Q: What surface does this nanobody cover on its target, a YlxR domain-containing protein from Chloroflexota?

A: A mostly helical patch, rich in arginine and glutamate, and an adjoining loop. All structures and outcomes here are computed from models of the interface rather than measured.

Q: The target sequence is: MMSPKHIPLRTCVQCRQVKPKRELVRVVRSPQGTVEVDERGKAAGRGAYLCRNRVCWERALAGDRLGHALEIKISATDRERLAEYSCRFPAVEQEPADREKGERAAALAES

The starting nanobody is: QVQLQESGGGLVQAGGSLRLSCAASGSNFRIIAMGWYRQAPGKQRELLASITSYGETYYADSVKDRFTISRDNAKNTVYLQINSLKPEDTAVYYCNSKVLLRGWKFRDYWGQGTQVTVSS

In silico complex, binder last:
Amino acid sequence: MMSPKHIPLRTCVQCRQVKPKRELVRVVRSPQGTVEVDERGKAAGRGAYLCRNRVCWERALAGDRLGHALEIKISATDRERLAEYSCRFPAVEQEPADREKGERAAALAES
Amino acid sequence: QVQLQESGGGLVQAGGSLRLSCAASGSNFRIIAMGWYRQAPGKQRELLASITSYGETYYADSVKDRFTISRDNAKNTVYLQINSLKPEDTAVYYCNSKVLLRGWKFRDYWGQGTQVTVSS
Repeated sequence: MMSPKHIPLRTCVQCRQVKPKRELVRVVRSPQGTVEVDERGKAAGRGAYLCRNRVCWERALAGDRLGHALEIKISATDRERLAEYSCRFPAVEQEPADREKGERAAALAES
Repeated sequence: QVQLQESGGGLVQAGGSLRLSCAASGSNFRIIAMGWYRQAPGKQRELLASITSYGETYYADSVKDRFTISRDNAKNTVYLQINSLKPEDTAVYYCNSKVLLRGWKFRDYWGQGTQVTVSS
């Protein structure tokens, strides 16, 4: 079934890229002040979006952009749960493979 | 610092199965996820499966129906059951762990790899 092409777009709070909403994860500050993943995109509260990739989540958890967007200091417990959630995303290459060709297979595995 | 030791690889006929194990050891670390990757000669390493400390799993589409990851948190050990093996599954299989560091960064640690060879 074909429909008019009008796909909801959102901006990743970390990398600032605009993407279809389905390619992002919504993270919300609940009315109770907890920060959690909103898989369905319908939870009440202030939300922000992150890419479904490891780099954006690592940077968001290490930095301040997510907390600023949600207007809260994210608790250690909530950061830990967010870190664990992010491990489901596929690794993307962080280093050139040719840089590690002459060393070890384990070093190549880090990409 | 974390050290990972894989085991369970080997030679197996097509259609067969193997169970890979990876034990993490070392001092004072917090592992938040473990997973399995593979790399065939001349190819990029690919993530196959991962599991978090609370048990949530992820699988690459290419192996979703055939591979199962599990974890024993008390032992810091992860297992990968690999079934219905095909010659294209031949690769070095690597265990990975993600360890939480100060400042909410995490670092990957890698095992040395275990060879899986599937004969037709």

Numbering runs sequentially along each chain, not by an antibody scheme. In the first trial, what does changing the binder's CDR2 residue Tyr58 to Leu do?

A: It scores level with the start, which remains the current lead. The tyrosine lies against target Arg88, while leucine finds no lasting partner and the pose shifts. The ring seems dispensable.

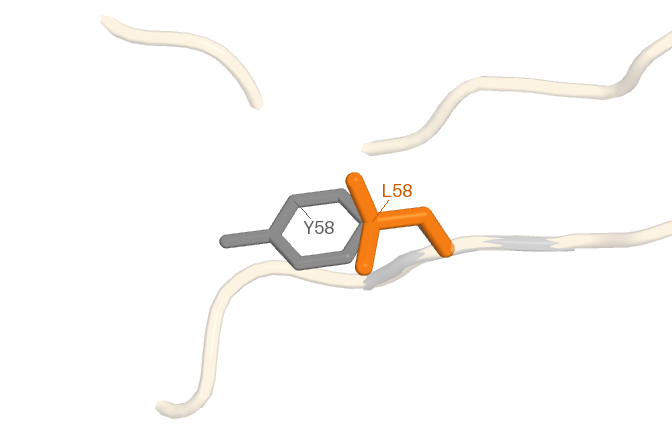
Tyr58 to Leu, with the old side chain gray and the new orange; target residues, blue in these close-ups, are too distant to appear. Here and below, any dashes link polar atoms that lie close in one sampled model; some don't hold up in repeat predictions, and the text doesn't count them.

Q: What about Asp108 to Lys, in the binder's CDR3?

A: That is predicted to diminish binding. The aspartate forms a salt bridge with target Arg54, and with lysine the complex cannot be modelled reliably. Facing arginine with another positive charge is a likely cause.

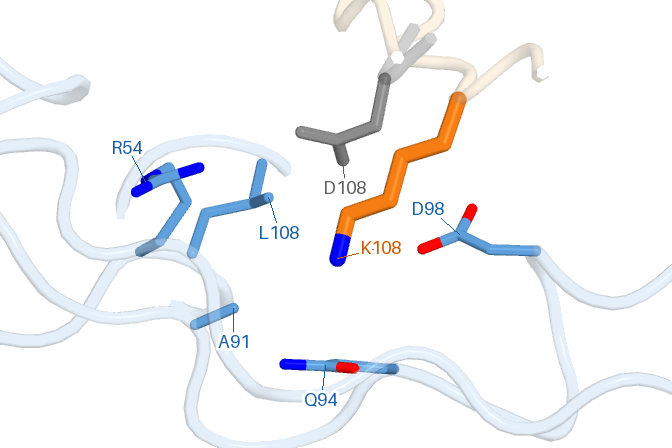
Asp108 to Lys, with target Arg54, Ala91, Gln94 and Asp98.

Q: And Asp108 to Ser?

A: The modelled interface deteriorates, and the binder's placement is again uncertain. Serine is neutral, so repulsion cannot be the whole story; it may be too short to engage target Arg54.

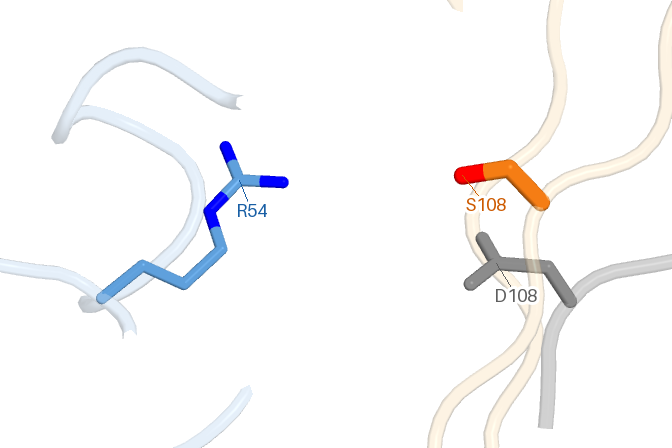
Asp108 to Ser, with target Arg54.

Q: How does Asp108 to Arg fare?

A: It scores below the current lead, with no dependable pose. Like lysine, it gives up the salt bridge and would probably repel target Arg54.

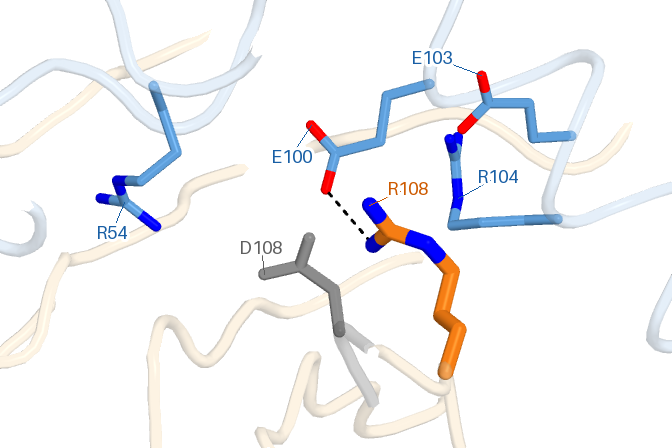
Asp108 to Arg, with target Arg54, Glu100, Glu103 and Arg104.

Q: What happens with Ser53 to Asp, in the binder's CDR2?

A: This change is predicted to destabilize the complex. Serine hydrogen-bonds to target Glu84, whereas aspartate would plausibly set one negative charge against another. The pose is too uncertain to confirm that.

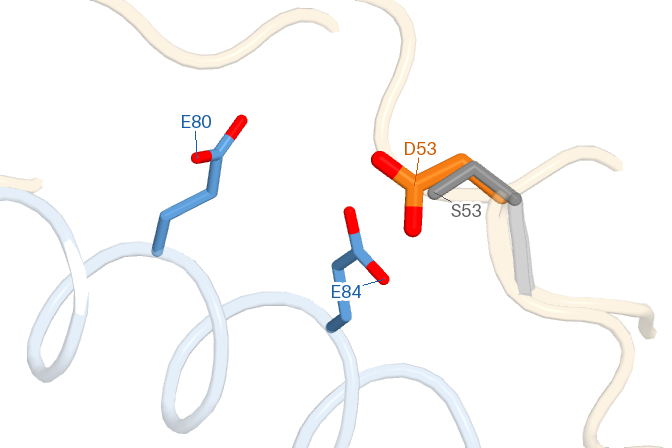
Ser53 to Asp, laid onto the earlier pose, with target Glu80 and Glu84.

Q: And Ser53 to Asn?

A: Predicted binding is essentially unchanged. The hydrogen bond gives way to a glancing contact with target Glu84, and the pose shifts, parting binder Tyr58 from target Arg88. Since this neutral relative of aspartate is tolerated, charge looks like aspartate's problem.

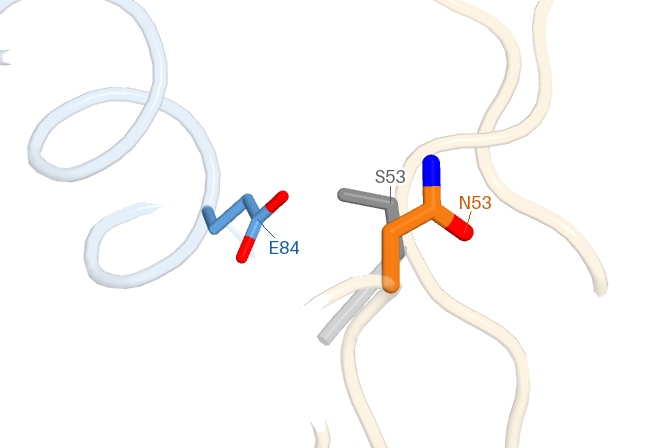
Ser53 to Asn, with target Glu84.

Q: What if the binder takes Ser50 to Arg and Ser53 to Arg in CDR2, along with Asp108 to Val?

A: Together they score below the current lead and leave the pose unresolved. Originally, Ser50 brushes target Cys87, Ser53 bonds to target Glu84, and Asp108 pairs with target Arg54. Valine cannot keep that pairing, and the arginines may crowd the interface, but no single change can be blamed.

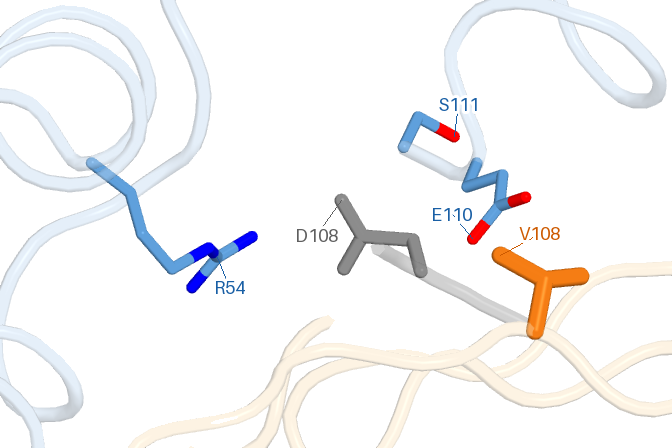
Asp108 to Val, with target Arg54, Glu110 and Ser111.

Q: What does Glu56 to Arg do in the binder's CDR2?

A: The modelled interface is about as good as before. The salt bridge to target Arg88 disappears, and the new arginine has no consistent partner. As the pose shifts, binder Arg30 also stops resting against target Glu80. The bridge apparently contributes little.

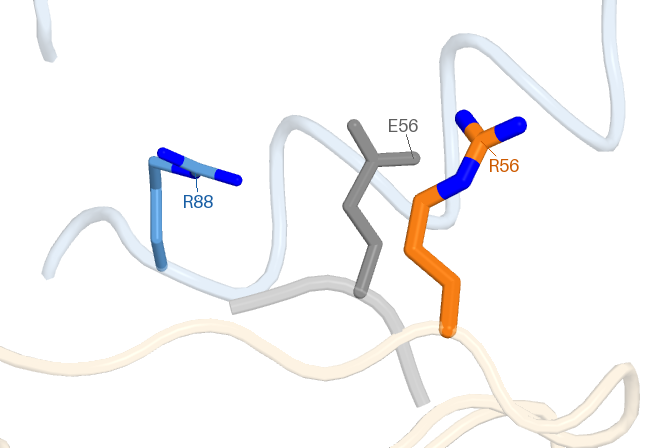
Glu56 to Arg, with target Arg88.

Q: What about the binder's Ser53 to Gly?

A: It scores on a par with the current lead. As with asparagine, the binder moves, only grazes target Glu84 here, and loses the contact between its Tyr58 and target Arg88. The serine's hydrogen bond appears optional.

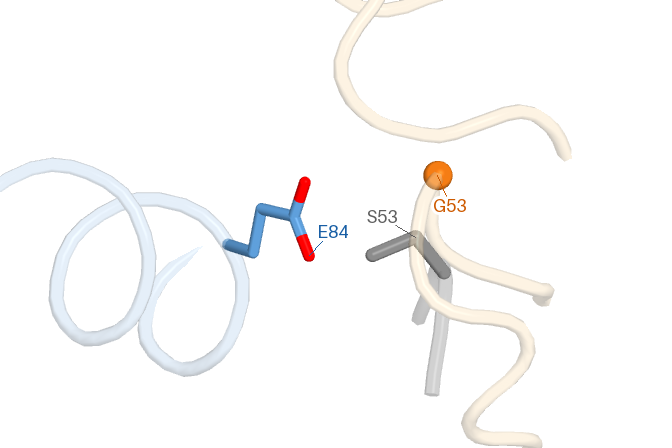
Ser53 to Gly, with target Glu84.

Q: And its Glu56 to Thr?

A: Predicted binding holds steady. Threonine makes no regular target contact in place of the bridge to Arg88, and the shifted pose again loosens binder Arg30 from target Glu80. Negative, positive and neutral side chains all seem acceptable here.

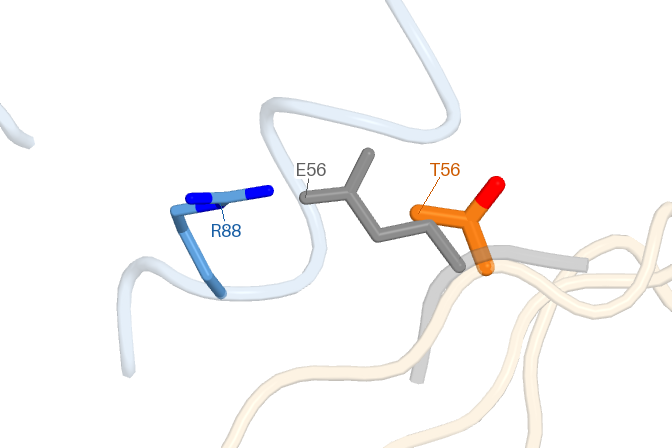
Glu56 to Thr, with target Arg88.

Q: How does Trp104 to Leu, in the binder's CDR3, turn out?

A: The modelled interface deteriorates. Tryptophan nestles against target Leu61, Arg79 and Glu80, while the leucine variant has no trustworthy placement. Leucine is hydrophobic too, but probably cannot cover as much surface as the broad indole ring.

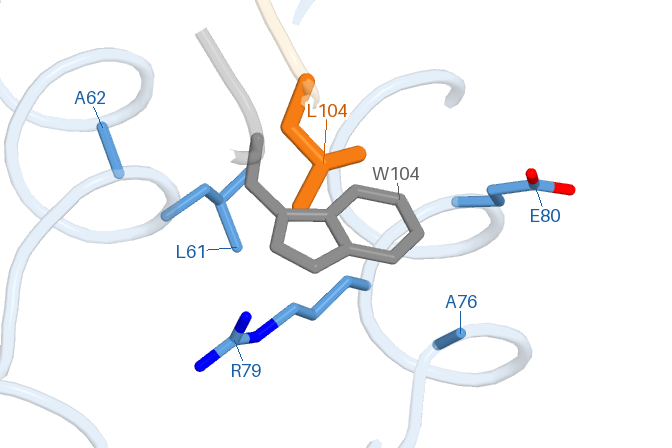
Trp104 to Leu, with target Leu61, Ala62, Ala76, Arg79 and Glu80.

Q: What about Tyr54 to Arg, in the binder's CDR2?

A: It is predicted to boost binding and becomes the current lead. Tyrosine simply leans on target Glu84. In a shifted pose, arginine keeps that contact, adds a salt bridge to it, and lies alongside target Arg81. The new attraction seems to outweigh the nearby like charge.

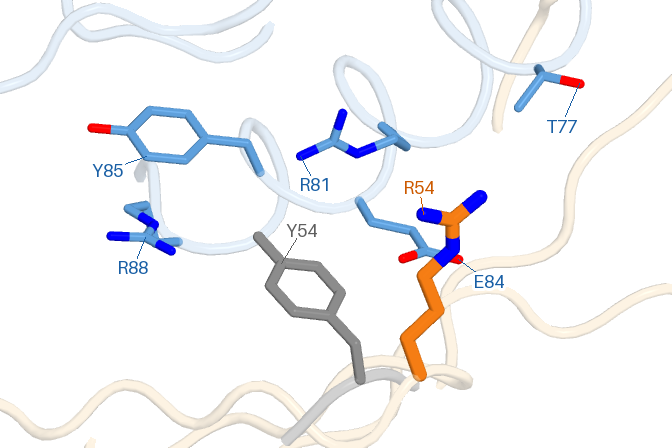
Tyr54 to Arg, with target Thr77, Arg81, Glu84, Tyr85 and Arg88.

Q: On that design, what does the binder's Tyr58 to Asn do?

A: The modelled interface improves greatly, making this the current lead. Asparagine touches target Arg88 as tyrosine does, but the binder resettles. Its framework Tyr37 gains a hydrogen bond to the backbone of target Ala91, its Leu47 gains contact with target Pro90, and its Lys98 with target Glu58, while its Trp104 leaves target Ala62.

A smaller residue that still reaches the target's Arg88 may allow this seating. Leucine loses that contact and brings no gain, though it is tried on the starting design.

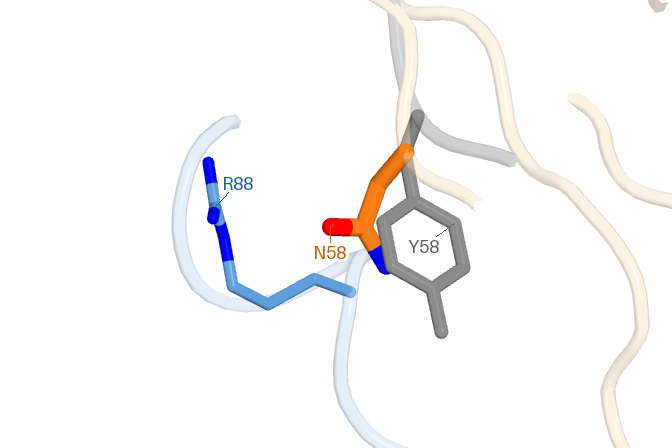
Tyr58 to Asn, with target Arg88.

Q: What follows from Asn28 to Val and Ala33 to Gly in the binder's CDR1, together with Asp108 to Asn?

A: The combination is predicted to stabilize the complex and takes over as the current lead. Position 28 has no stable target contact either way, and glycine only skims target Cys87, against which alanine sits. Asn108 trades the salt bridge with target Arg54 for a hydrogen bond and removes a negative charge near target Glu58. The pose shifts, costing binder Arg30 its bridge to target Glu80 and binder Lys98 its packing with target Arg54.

Keeping a bond while easing repulsion could help, but none of these changes is tried alone, so the credit cannot be assigned.

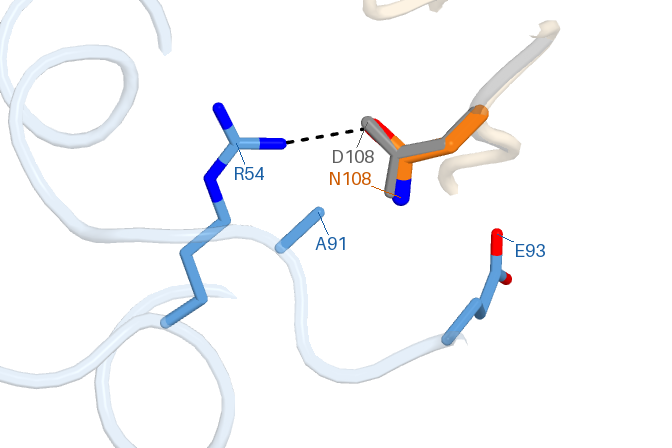
Asp108 to Asn, with the old binder laid onto the new pose, beside target Arg54, Ala91 and Glu93.

Q: What about Lys98 to Phe, in the binder's CDR3?

A: It scores about the same, so the current lead stays. Lysine forms a salt bridge with target Glu58, hydrogen-bonds to Ser86 and touches Cys87, but sits near the positive Arg54. Phenylalanine gives up those bonds and fits against the target's Arg54, Glu58 and Cys87.

Elsewhere, binder Arg30 regains its bridge to target Glu80, binder Ile32 meets target Glu84, and binder Tyr37 bonds to target Arg54, while binder Ser53 loses its hydrogen bond. Gains and losses appear to cancel.

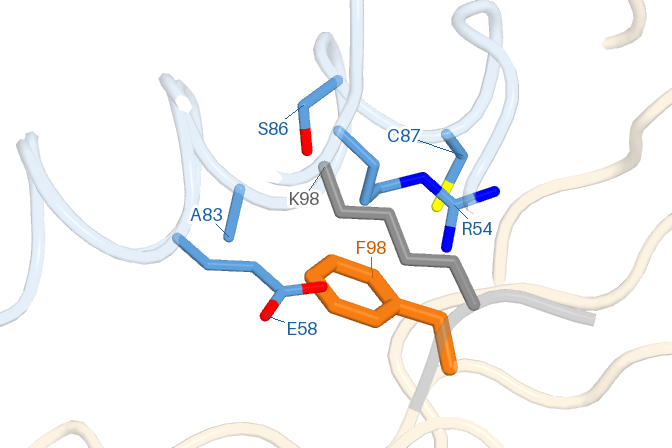
Lys98 to Phe, with target Arg54, Glu58, Ala83, Ser86 and Cys87.

Q: And Lys98 to Phe combined with Arg30 to Lys in CDR1 and Arg102 to Pro in CDR3?

A: Predicted binding hardly moves, and these changes are not kept. Lys30 forms a salt bridge with target Glu80 where arginine has no persistent contact. Phe98 again swaps polar bonds for packing, now against target Arg54, Glu58 and Ala83, and neither residue at 102 holds on to the target.

The binder's Ile32, Tyr37 and Ser53 respond as with Phe98 alone, and its Ser50 bonds to the backbone of target Cys87. The contacts do not explain why the additions bring no gain.

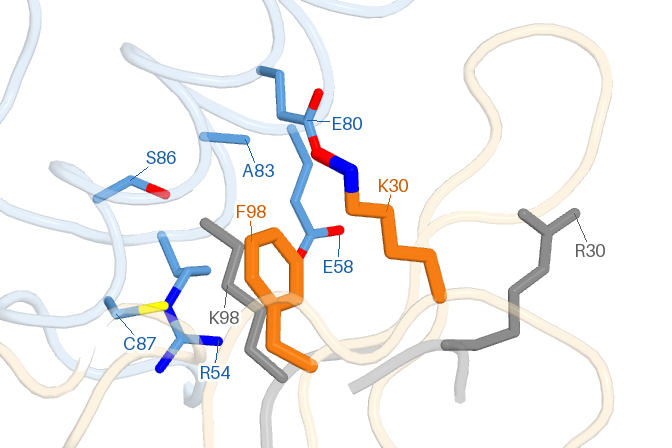
Lys98 to Phe and Arg30 to Lys, with target Arg54, Glu58, Glu80, Ala83, Ser86 and Cys87.

Q: Which design is best overall?

A: The one carrying Asn28 to Val, Ala33 to Gly, Tyr54 to Arg, Tyr58 to Asn and Asp108 to Asn. It scores far above the start, with a confidently modelled interface.

Its sequence is: QVQLQESGGGLVQAGGSLRLSCAASGSVFRIIGMGWYRQAPGKQRELLASITSRGETNYADSVKDRFTISRDNAKNTVYLQINSLKPEDTAVYYCNSKVLLRGWKFRNYWGQGTQVTVSS

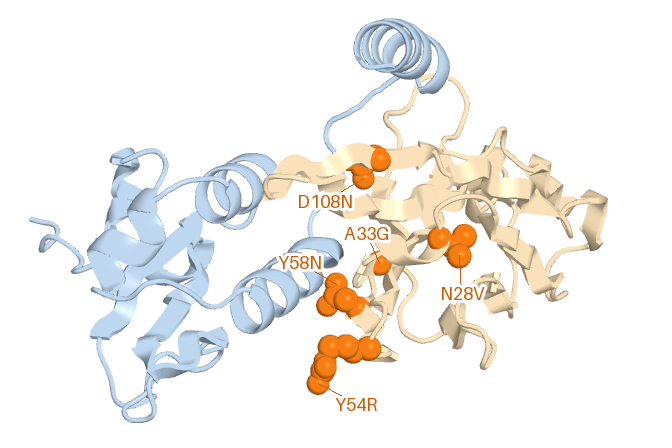
The final complex, with the target pale blue, the binder pale orange and side chains that differ from the start as orange spheres.

Q: What does this target want from a binder?

A: The predictions favor a large aromatic at binder position 104, against the target's Ala76, Arg79 and Glu80, with binder Phe106 covering the target's Leu61 and Ala83. They favor arginine at binder 54 beside target Glu84, although its salt bridge does not persist in the final model. Asparagine suits binder 58, at target Arg88, with the framework's Tyr37 and Leu47 against the target's Pro90 loop. Binder 108 appears to need a partner for target Arg54: aspartate, or asparagine in the combination tried.

Binder 56 is permissive, 98 accepts lysine or phenylalanine, and 53 accepts small neutral residues. The predictions argue against a positive charge or serine at 108, a negative charge at 53, and shrinking Trp104 to leucine.